User: How does this starting minibinder sit on its target, the phosphocarrier protein HPr from the Terrabacteria group?

Target: MLRVNIMINNETGLHARPAALFAQTAQQFKSKVTISHAGNHGDAKSVLNILGLGICKGTEILVEADGVDERDALKALQNLVESNFTNTQFLVNDPGRKE

Starting design: SEREEKLDYLFKRLERYVKKGDAKGALKALDDFLTFAFLEDDVKREVEGNILYLRARIGGRIKTLPMPVSEKVAKAIQ

Folding the sequences together gives this model.
Amino acid sequence: MLRVNIMINNETGLHARPAALFAQTAQQFKSKVTISHAGNHGDAKSVLNILGLGICKGTEILVEADGVDERDALKALQNLVESNFTNTQFLVNDPGRKE
Amino acid sequence: SEREEKLDYLFKRLERYVKKGDAKGALKALDDFLTFAFLEDDVKREVEGNILYLRARIGGRIKTLPMPVSEKVAKAIQ
Repeated sequence: MLRVNIMINNETGLHARPAALFAQTAQQFKSKVTISHAGNHGDAKSVLNILGLGICKGTEILVEADGVDERDALKALQNLVESNFTNTQFLVNDPGRKE
Repeated sequence: SEREEKLDYLFKRLERYVKKGDAKGALKALDDFLTFAFLEDDVKREVEGNILYLRARIGGRIKTLPMPVSEKVAKAIQ
């Protein structure tokens, strides 16, 4: 099990598209991924769980990963946040997106 | 519109799981719906209204589901 603190600095926090991207990115990994804020926690692979945490701009969250790909999972989520939710290489569930 | 058709499809799928009493399926269907709705930056008041409507409709029927959402919606689940 590995864990990292991630600072959420985007304008909306983990709501709307950022929340969906975070969850979808976490879903690409076999590890269990847990997101925590203010003594509450949830499954980082669930948009509903993320929304329920109320993560706003300026919030530091704890992300934990436990599994065979735990390091890769945390790296991907940290990179997503650090790119201001523009690194969408793991986006696979967007039927409106066309290439 | 194609976007509205997809939202309607996902909503109807959610309704089927709720009717069946399949709480696990309903939670996943709701997550899929929200993920699609939120993948665009400009997903707005119309989608948020649909979320509130969905929670109101299914809150009493799937209260046993662990659906931690925004503070307002989370209370409706309990």

Expert: Every structure and outcome here is computed, and none is measured. The binder docks through its second helix. Its Asp31 hydrogen-bonds to target Ser46 and the backbone of Val47 and Leu48, while its Leu30 and Leu34 rest on that same Leu48. Binder Phe38 covers target Ala16, Val47 and Leu51. Binder Leu39 lies against target Ala20, Leu21 and Leu91, with a backbone hydrogen bond to Arg17.

User: How does Lys6Met/Thr35Tyr/Leu39Ser alter the way the binder recognises the target?

Expert: Predicted recognition worsens, and no reliable pose emerges. Serine may be too small and polar to replace binder Leu39 on its hydrophobic patch, while tyrosine may crowd the spot where binder Thr35 grazes the target.

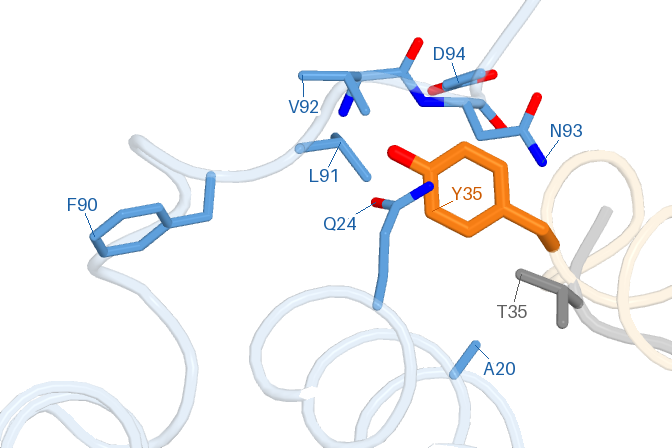
Thr35Tyr is overlaid on the earlier pose near target Ala20 and Gln24, with the old side chain gray, the new orange and target residues blue. Each close-up shows one of several predicted models, with close polar atoms joined by dashes; the text follows the consensus of the predictions, so the two can differ.

User: True or false: with Glu2Ala/Lys6Arg/Phe38Trp, the binder no longer binds as well as the running best.

Expert: True, it is predicted to bind less well. Its placement is uncertain. Binder positions 2 and 6 have no steady contacts to lose, so tryptophan may be too bulky for the space by target Ala16, Val47 and Leu51.

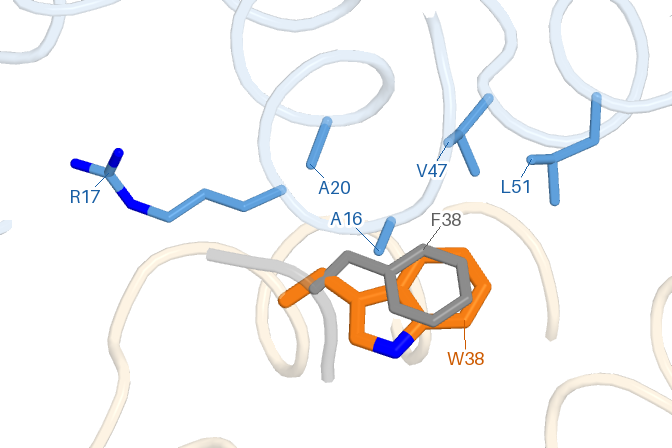
Phe38Trp is shown with target Ala16, Val47 and Leu51.

User: Say we engineer Thr35Glu/Phe38Tyr/Leu39Phe into the binder. Gain, loss, or no real change in binding?

Expert: A predicted loss, without a dependable pose. The replacements bring a charge, a hydroxyl and a larger side chain to a mostly nonpolar surface around target Ala20 and Val47, and any could be responsible.

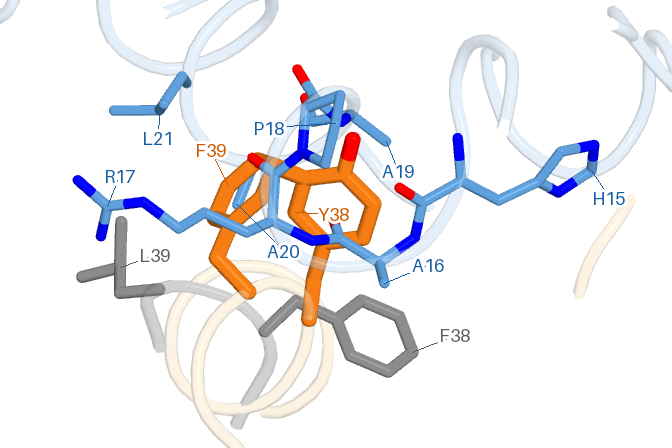
Leu39Phe and Phe38Tyr are overlaid on the earlier pose near target Ala16, Arg17 and Leu21.

User: What does Asp31Phe/Phe38Met/Glu40Asp do to recognition?

Expert: Modelled recognition worsens, and the candidate finds no clear position. Phenylalanine cannot supply the side-chain hydrogen bonds of binder Asp31, and aspartate at 40 keeps the negative charge that originally sits near target Asp94.

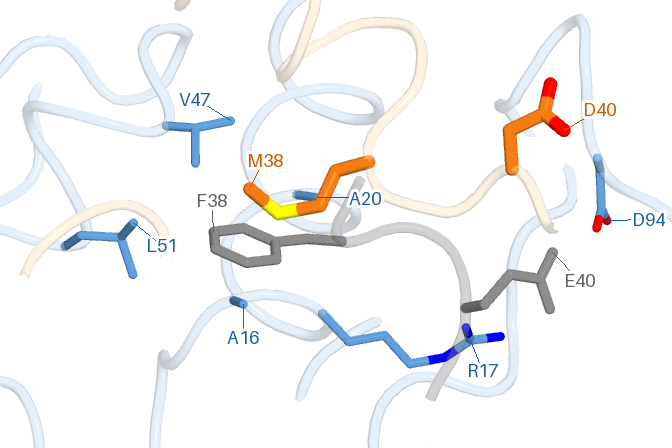
Phe38Met and Glu40Asp appear with target Ala16, Val47 and Asp94.

User: True or false: Leu30Lys/Thr35Asn/Arg55Glu falls short of the running best.

Expert: True, weaker binding is expected. The docking is unresolved, but lysine plausibly suits target Leu48 less than the nonpolar leucine it replaces. Binder Arg55 originally only brushes that residue.

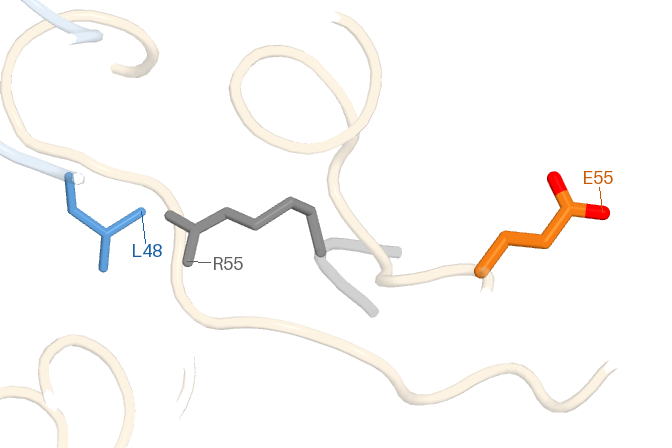
Arg55Glu is overlaid on the earlier pose beside target Leu48.

User: Suppose we introduce Phe36Glu/Phe38Leu/Glu40Tyr. Gain, loss, or no real change?

Expert: A large predicted gain, making this the running best. The pose shifts. Binder residue 36 leaves target Pro95 and skims Gln24 and Asn93, polar neighbours that suit glutamate. Binder Leu38 keeps only the packing on target Ala16, and binder Tyr40 grazes target Leu91. Binder Ile77 gains contact with target Leu48 as Leu34 loses it. Removing the repulsion between binder Glu40 and target Asp94 may help, though no replacement can be credited alone.

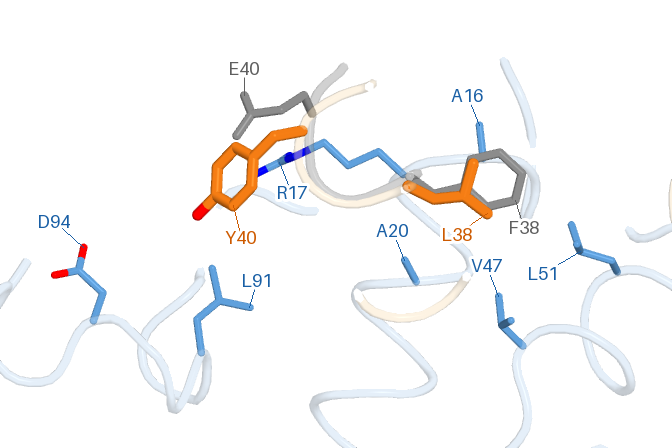
Phe38Leu and Glu40Tyr are shown with target Ala16, Leu91 and Asp94.

User: How does Lys6Arg/Leu27Ser/Asp31Glu alter recognition?

Expert: It worsens in the prediction, and the contacts do not explain why. Binder Glu31 still hydrogen-bonds to target Ser46 and the adjoining backbone, and binder Ser27 still brushes target Leu48. Binder Arg6 and Tyr40 even add hydrogen bonds to target Asn93 and Asp94, respectively.

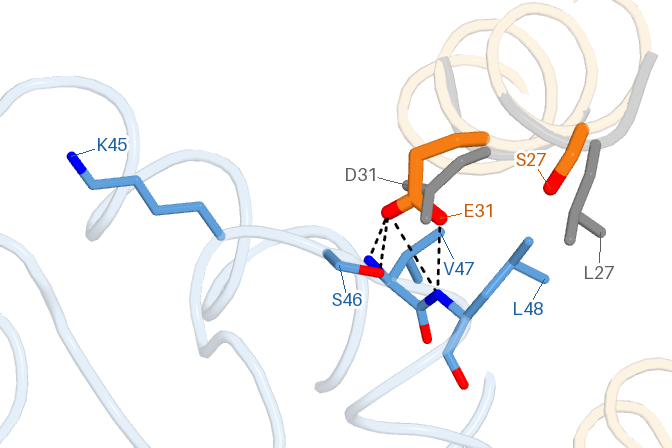
Asp31Glu and Leu27Ser appear with target Ser46, Val47 and Leu48.

User: True or false: with Glu2Ala/Thr35Ser/Pro66Thr, binding is weaker than in the running best.

Expert: False; it is predicted to bind better, and all three replacements carry forward. Where binder Thr35 only skims the surface, Ser35 hydrogen-bonds to target Gln24 through both backbone and side chain, and rests against target Val47. Losing a methyl group may allow a closer fit. Binder positions 2 and 66 make no steady contact, but could contribute indirectly.

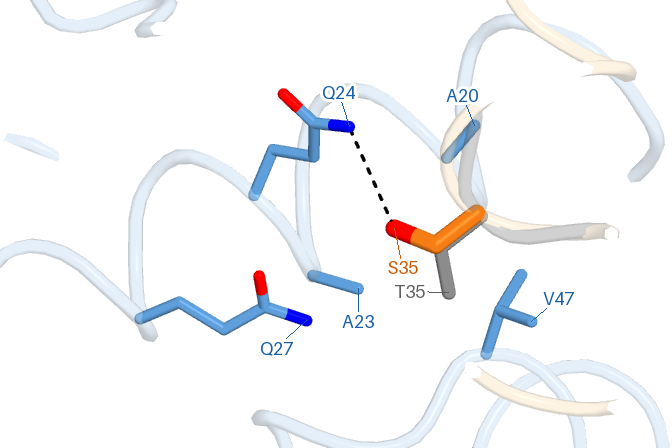
Thr35Ser is shown with target Gln24, Gln27 and Val47.

User: Say we add Lys6Gln/Asp31Gln/Glu36Leu. Gain, loss, or no real change?

Expert: A large computed loss. Binder Gln31 holds target Ser46 but gives up the backbone bonds to Val47 and Leu48. Leucine cannot make the hydrogen bonds that binder Glu36 now forms with target Gln24 and Asn93, and binder residue 6 also leaves that asparagine. The lost polar anchoring is a likely cause.

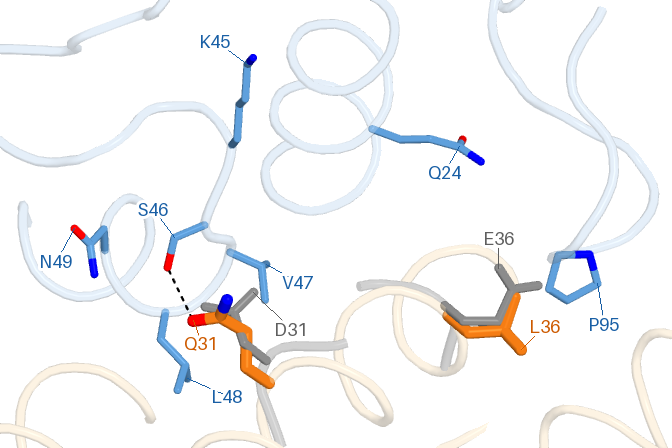
Asp31Gln and Glu36Leu appear with target Gln24, Ser46 and Leu48.

User: How does Leu30Pro/Glu36Lys/Ala76Arg affect recognition?

Expert: Predicted recognition worsens sharply. The binder shifts, and although its Arg76 hydrogen-bonds to target His15, its Pro30 leaves target Leu48 and its Lys36 loses the glutamate's hydrogen bonds. Proline, lacking a backbone amide hydrogen, may also disturb the binding helix.

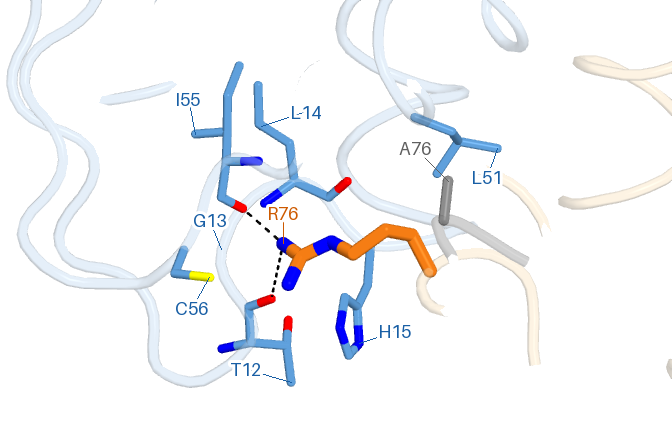
Ala76Arg is shown near target His15 and Leu51, with the old binder laid onto the new pose.

User: True or false: Lys6Asn/Asp31Trp/Leu34Ile binds less well than the running best.

Expert: True, far less well by prediction, with no trustworthy pose. Tryptophan probably cannot fit where binder Asp31 meets the target backbone, although the other replacements may share the blame.

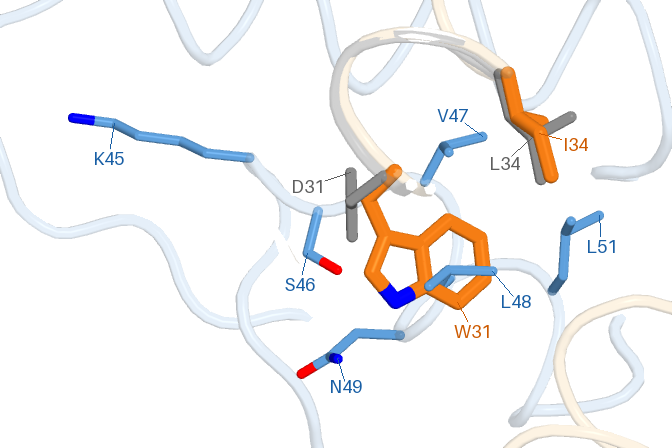
Asp31Trp and Leu34Ile are overlaid on the earlier pose near target Ser46, Val47 and Leu48.

User: Suppose we build in Lys6Phe/Leu39Phe/Tyr40Trp. Gain, loss, or no real change?

Expert: A large predicted loss. Binder Phe39 touches target Leu21 and Leu91 but loses Ala20 and the backbone bond to Arg17. Binder residues 6 and 40 come away from target Asn93 and Pro95, respectively. Bulkier rings may keep the end of the helix from settling.

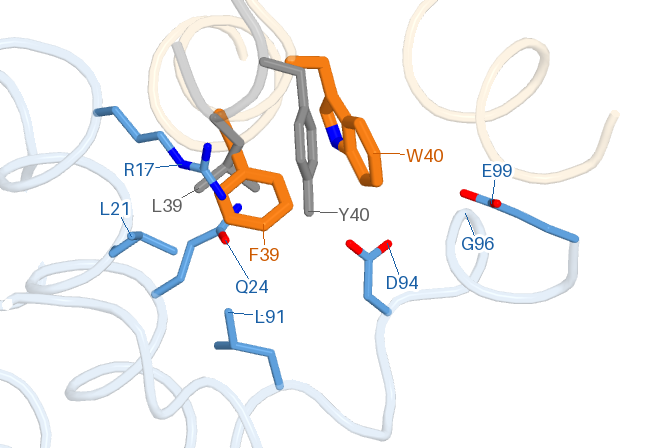
Leu39Phe and Tyr40Trp appear with target Arg17, Leu21, Leu91 and Asp94.

User: How does Asp8Glu/Leu27Ile/Arg45Leu alter recognition?

Expert: Predicted recognition improves, and this becomes the running best. The contacts offer no explanation. Binder positions 8 and 45 have no steady partner, Ile27 touches target Leu48 more lightly than leucine does, and binder Ser35 and Ile77 lose packing. An effect within the binder's own fold is possible.

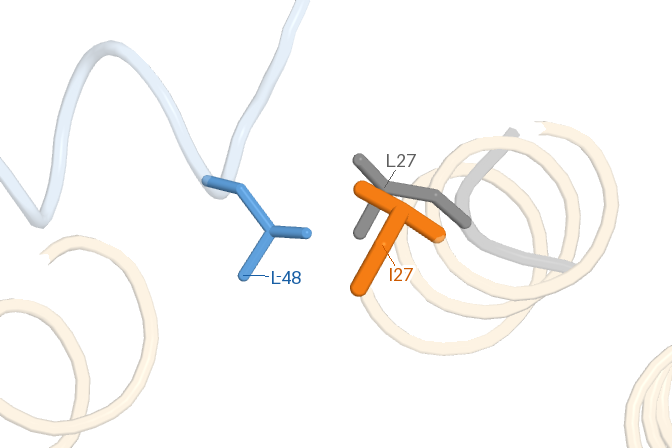
Leu27Ile is shown beside target Leu48.

User: True or false: with Ile27Phe/Asp31Asn/Leu34Ile, the binder falls behind the running best.

Expert: True, modelled binding is much weaker. Yet binder Asn31 keeps the aspartate's hydrogen bonds, and Phe27 and Ile34 sit more firmly on target Leu48. Binder Ala76 does lose target Leu51. A neutral amide may accept those bonds less strongly than a carboxylate.

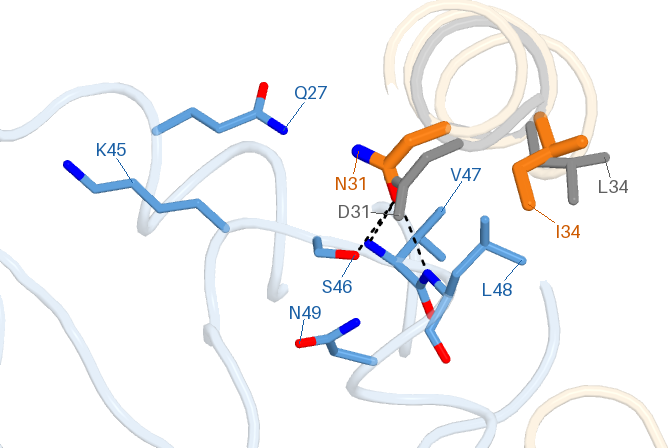
Asp31Asn and Leu34Ile appear with target Ser46, Val47 and Leu48.

User: Say we engineer in Asp31Ser/Glu36Gln/Leu39Ala. Gain, loss, or no real change?

Expert: A large loss is predicted. Binder Ser31 retains the hydrogen bonds without the charge, and Gln36 touches target Gln24 without bonding to it. Binder Ala39 keeps target Arg17 and Leu21 but no longer covers Ala20 or Gln24. Thinner packing and weaker polar contacts could both matter.

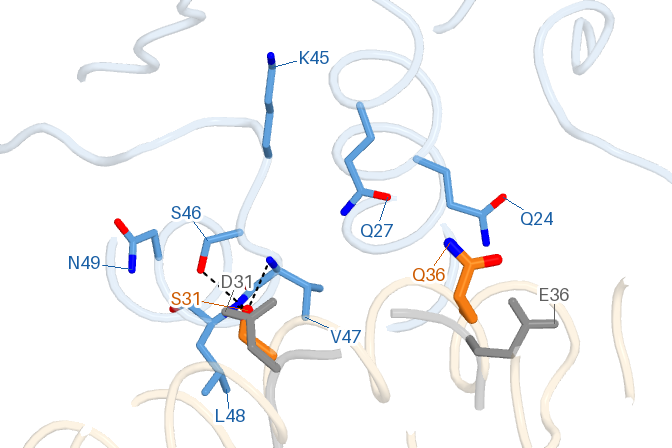
Asp31Ser and Glu36Gln are shown with target Gln24, Ser46 and Leu48.

User: What does Leu30Arg/Asp31Asn/Glu36Leu do to recognition?

Expert: Computed recognition worsens greatly. Binder Arg30 still lies on target Leu48, but binder Asn31 bonds to the backbone of target Lys45 and Val47, dropping the bonds to Ser46 and Leu48. Binder Leu36 cannot bond to target Gln24, and binder Leu39 loses its bond to target Arg17, suggesting a loosening along the helix.

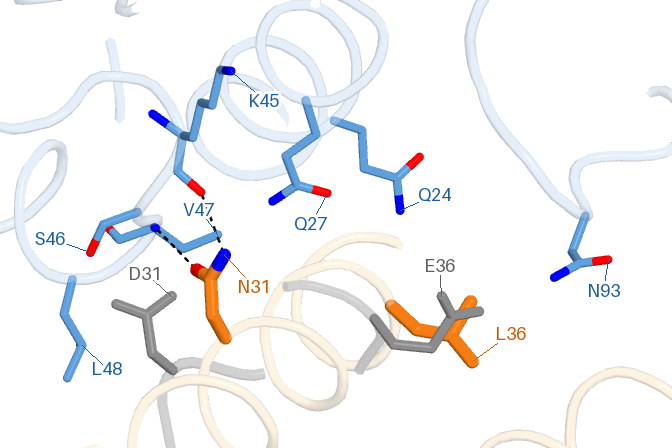
Asp31Asn and Glu36Leu appear with target Gln24, Lys45 and Val47.

User: True or false: Asp31Ile/Leu34Val/Ser35Glu no longer matches the running best.

Expert: True, it is expected to bind far less well, and its placement is unclear. Isoleucine cannot reproduce the hydrogen bonds of binder Asp31, and glutamate may be too long where binder Ser35 now bonds to target Gln24 and Gln27.

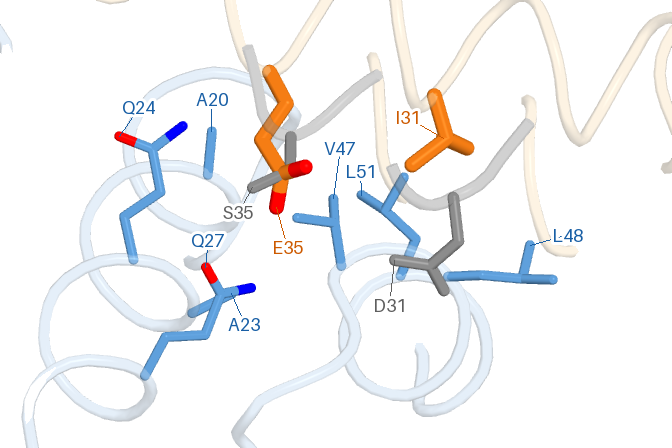
Ser35Glu and Asp31Ile are shown with target Gln24, Gln27 and Val47.

User: Suppose we introduce Asp31Glu/Leu38Ala/Tyr40Val. Gain, loss, or no real change?

Expert: A large predicted loss, with no convincing pose. The smaller side chains probably give up the contacts of binder Leu38 with target Ala16 and binder Tyr40 with target Pro95, while glutamate may overreach at 31.

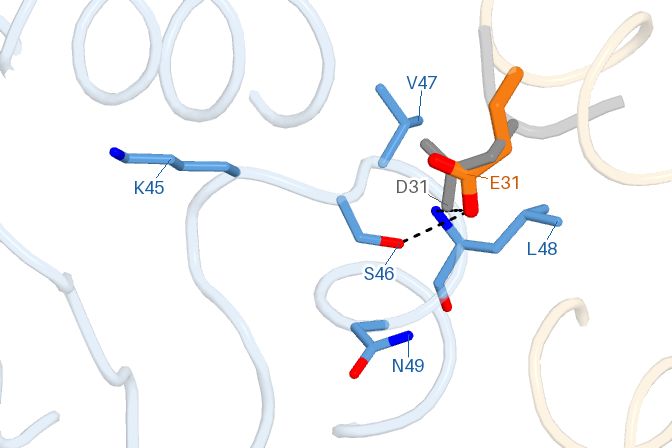
Asp31Glu appears with target Ser46, Val47 and Leu48.

User: Which design is best overall?

Expert: The one combining Phe36Glu/Phe38Leu/Glu40Tyr, Glu2Ala/Thr35Ser/Pro66Thr and Asp8Glu/Leu27Ile/Arg45Leu. It is predicted to bind far better than the start, with a confidently modelled interface.

Its sequence: SAREEKLEYLFKRLERYVKKGDAKGAIKALDDFLSEALLYDDVKLEVEGNILYLRARIGGRIKTLTMPVSEKVAKAIQ

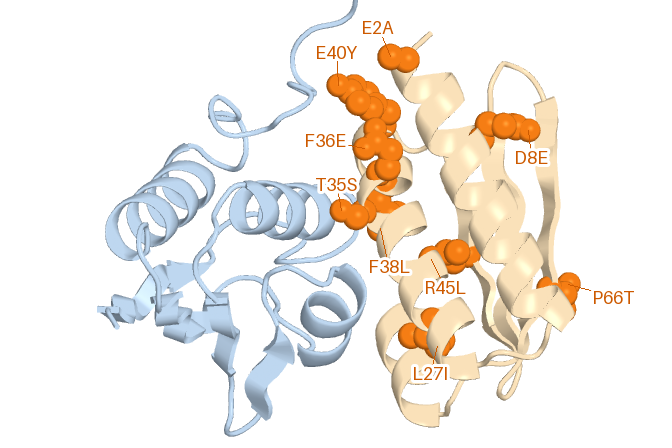
The whole final complex shows the target in pale blue and the binder in pale orange, with side chains that differ from the start as orange spheres.

User: What does this target want from a binder?

Expert: The predictions favor a helix anchored by Asp31, whose short, charged side chain meets target Ser46 and the backbone of Val47 and Leu48. They favor leucine at binder positions 30, 38 and 39, covering target Leu48, Ala16 and the Ala20 and Leu21 patch, respectively. Facing target Gln24 and Gln27, they favor a small polar Ser35 beside Glu36. At the edges, binder Tyr40 rests on target Pro95 and bonds to its backbone, and binder Ala76 meets target Leu51.

Because replacements come in groups, the cautions are inferences. Every candidate that replaces binder Asp31, Leu30 or Leu39 fares worse, even when the original contacts survive. The predictions also lean against larger side chains at 35, giving up glutamate at 36, and either aromatic bulk or alanine at 38 and 39.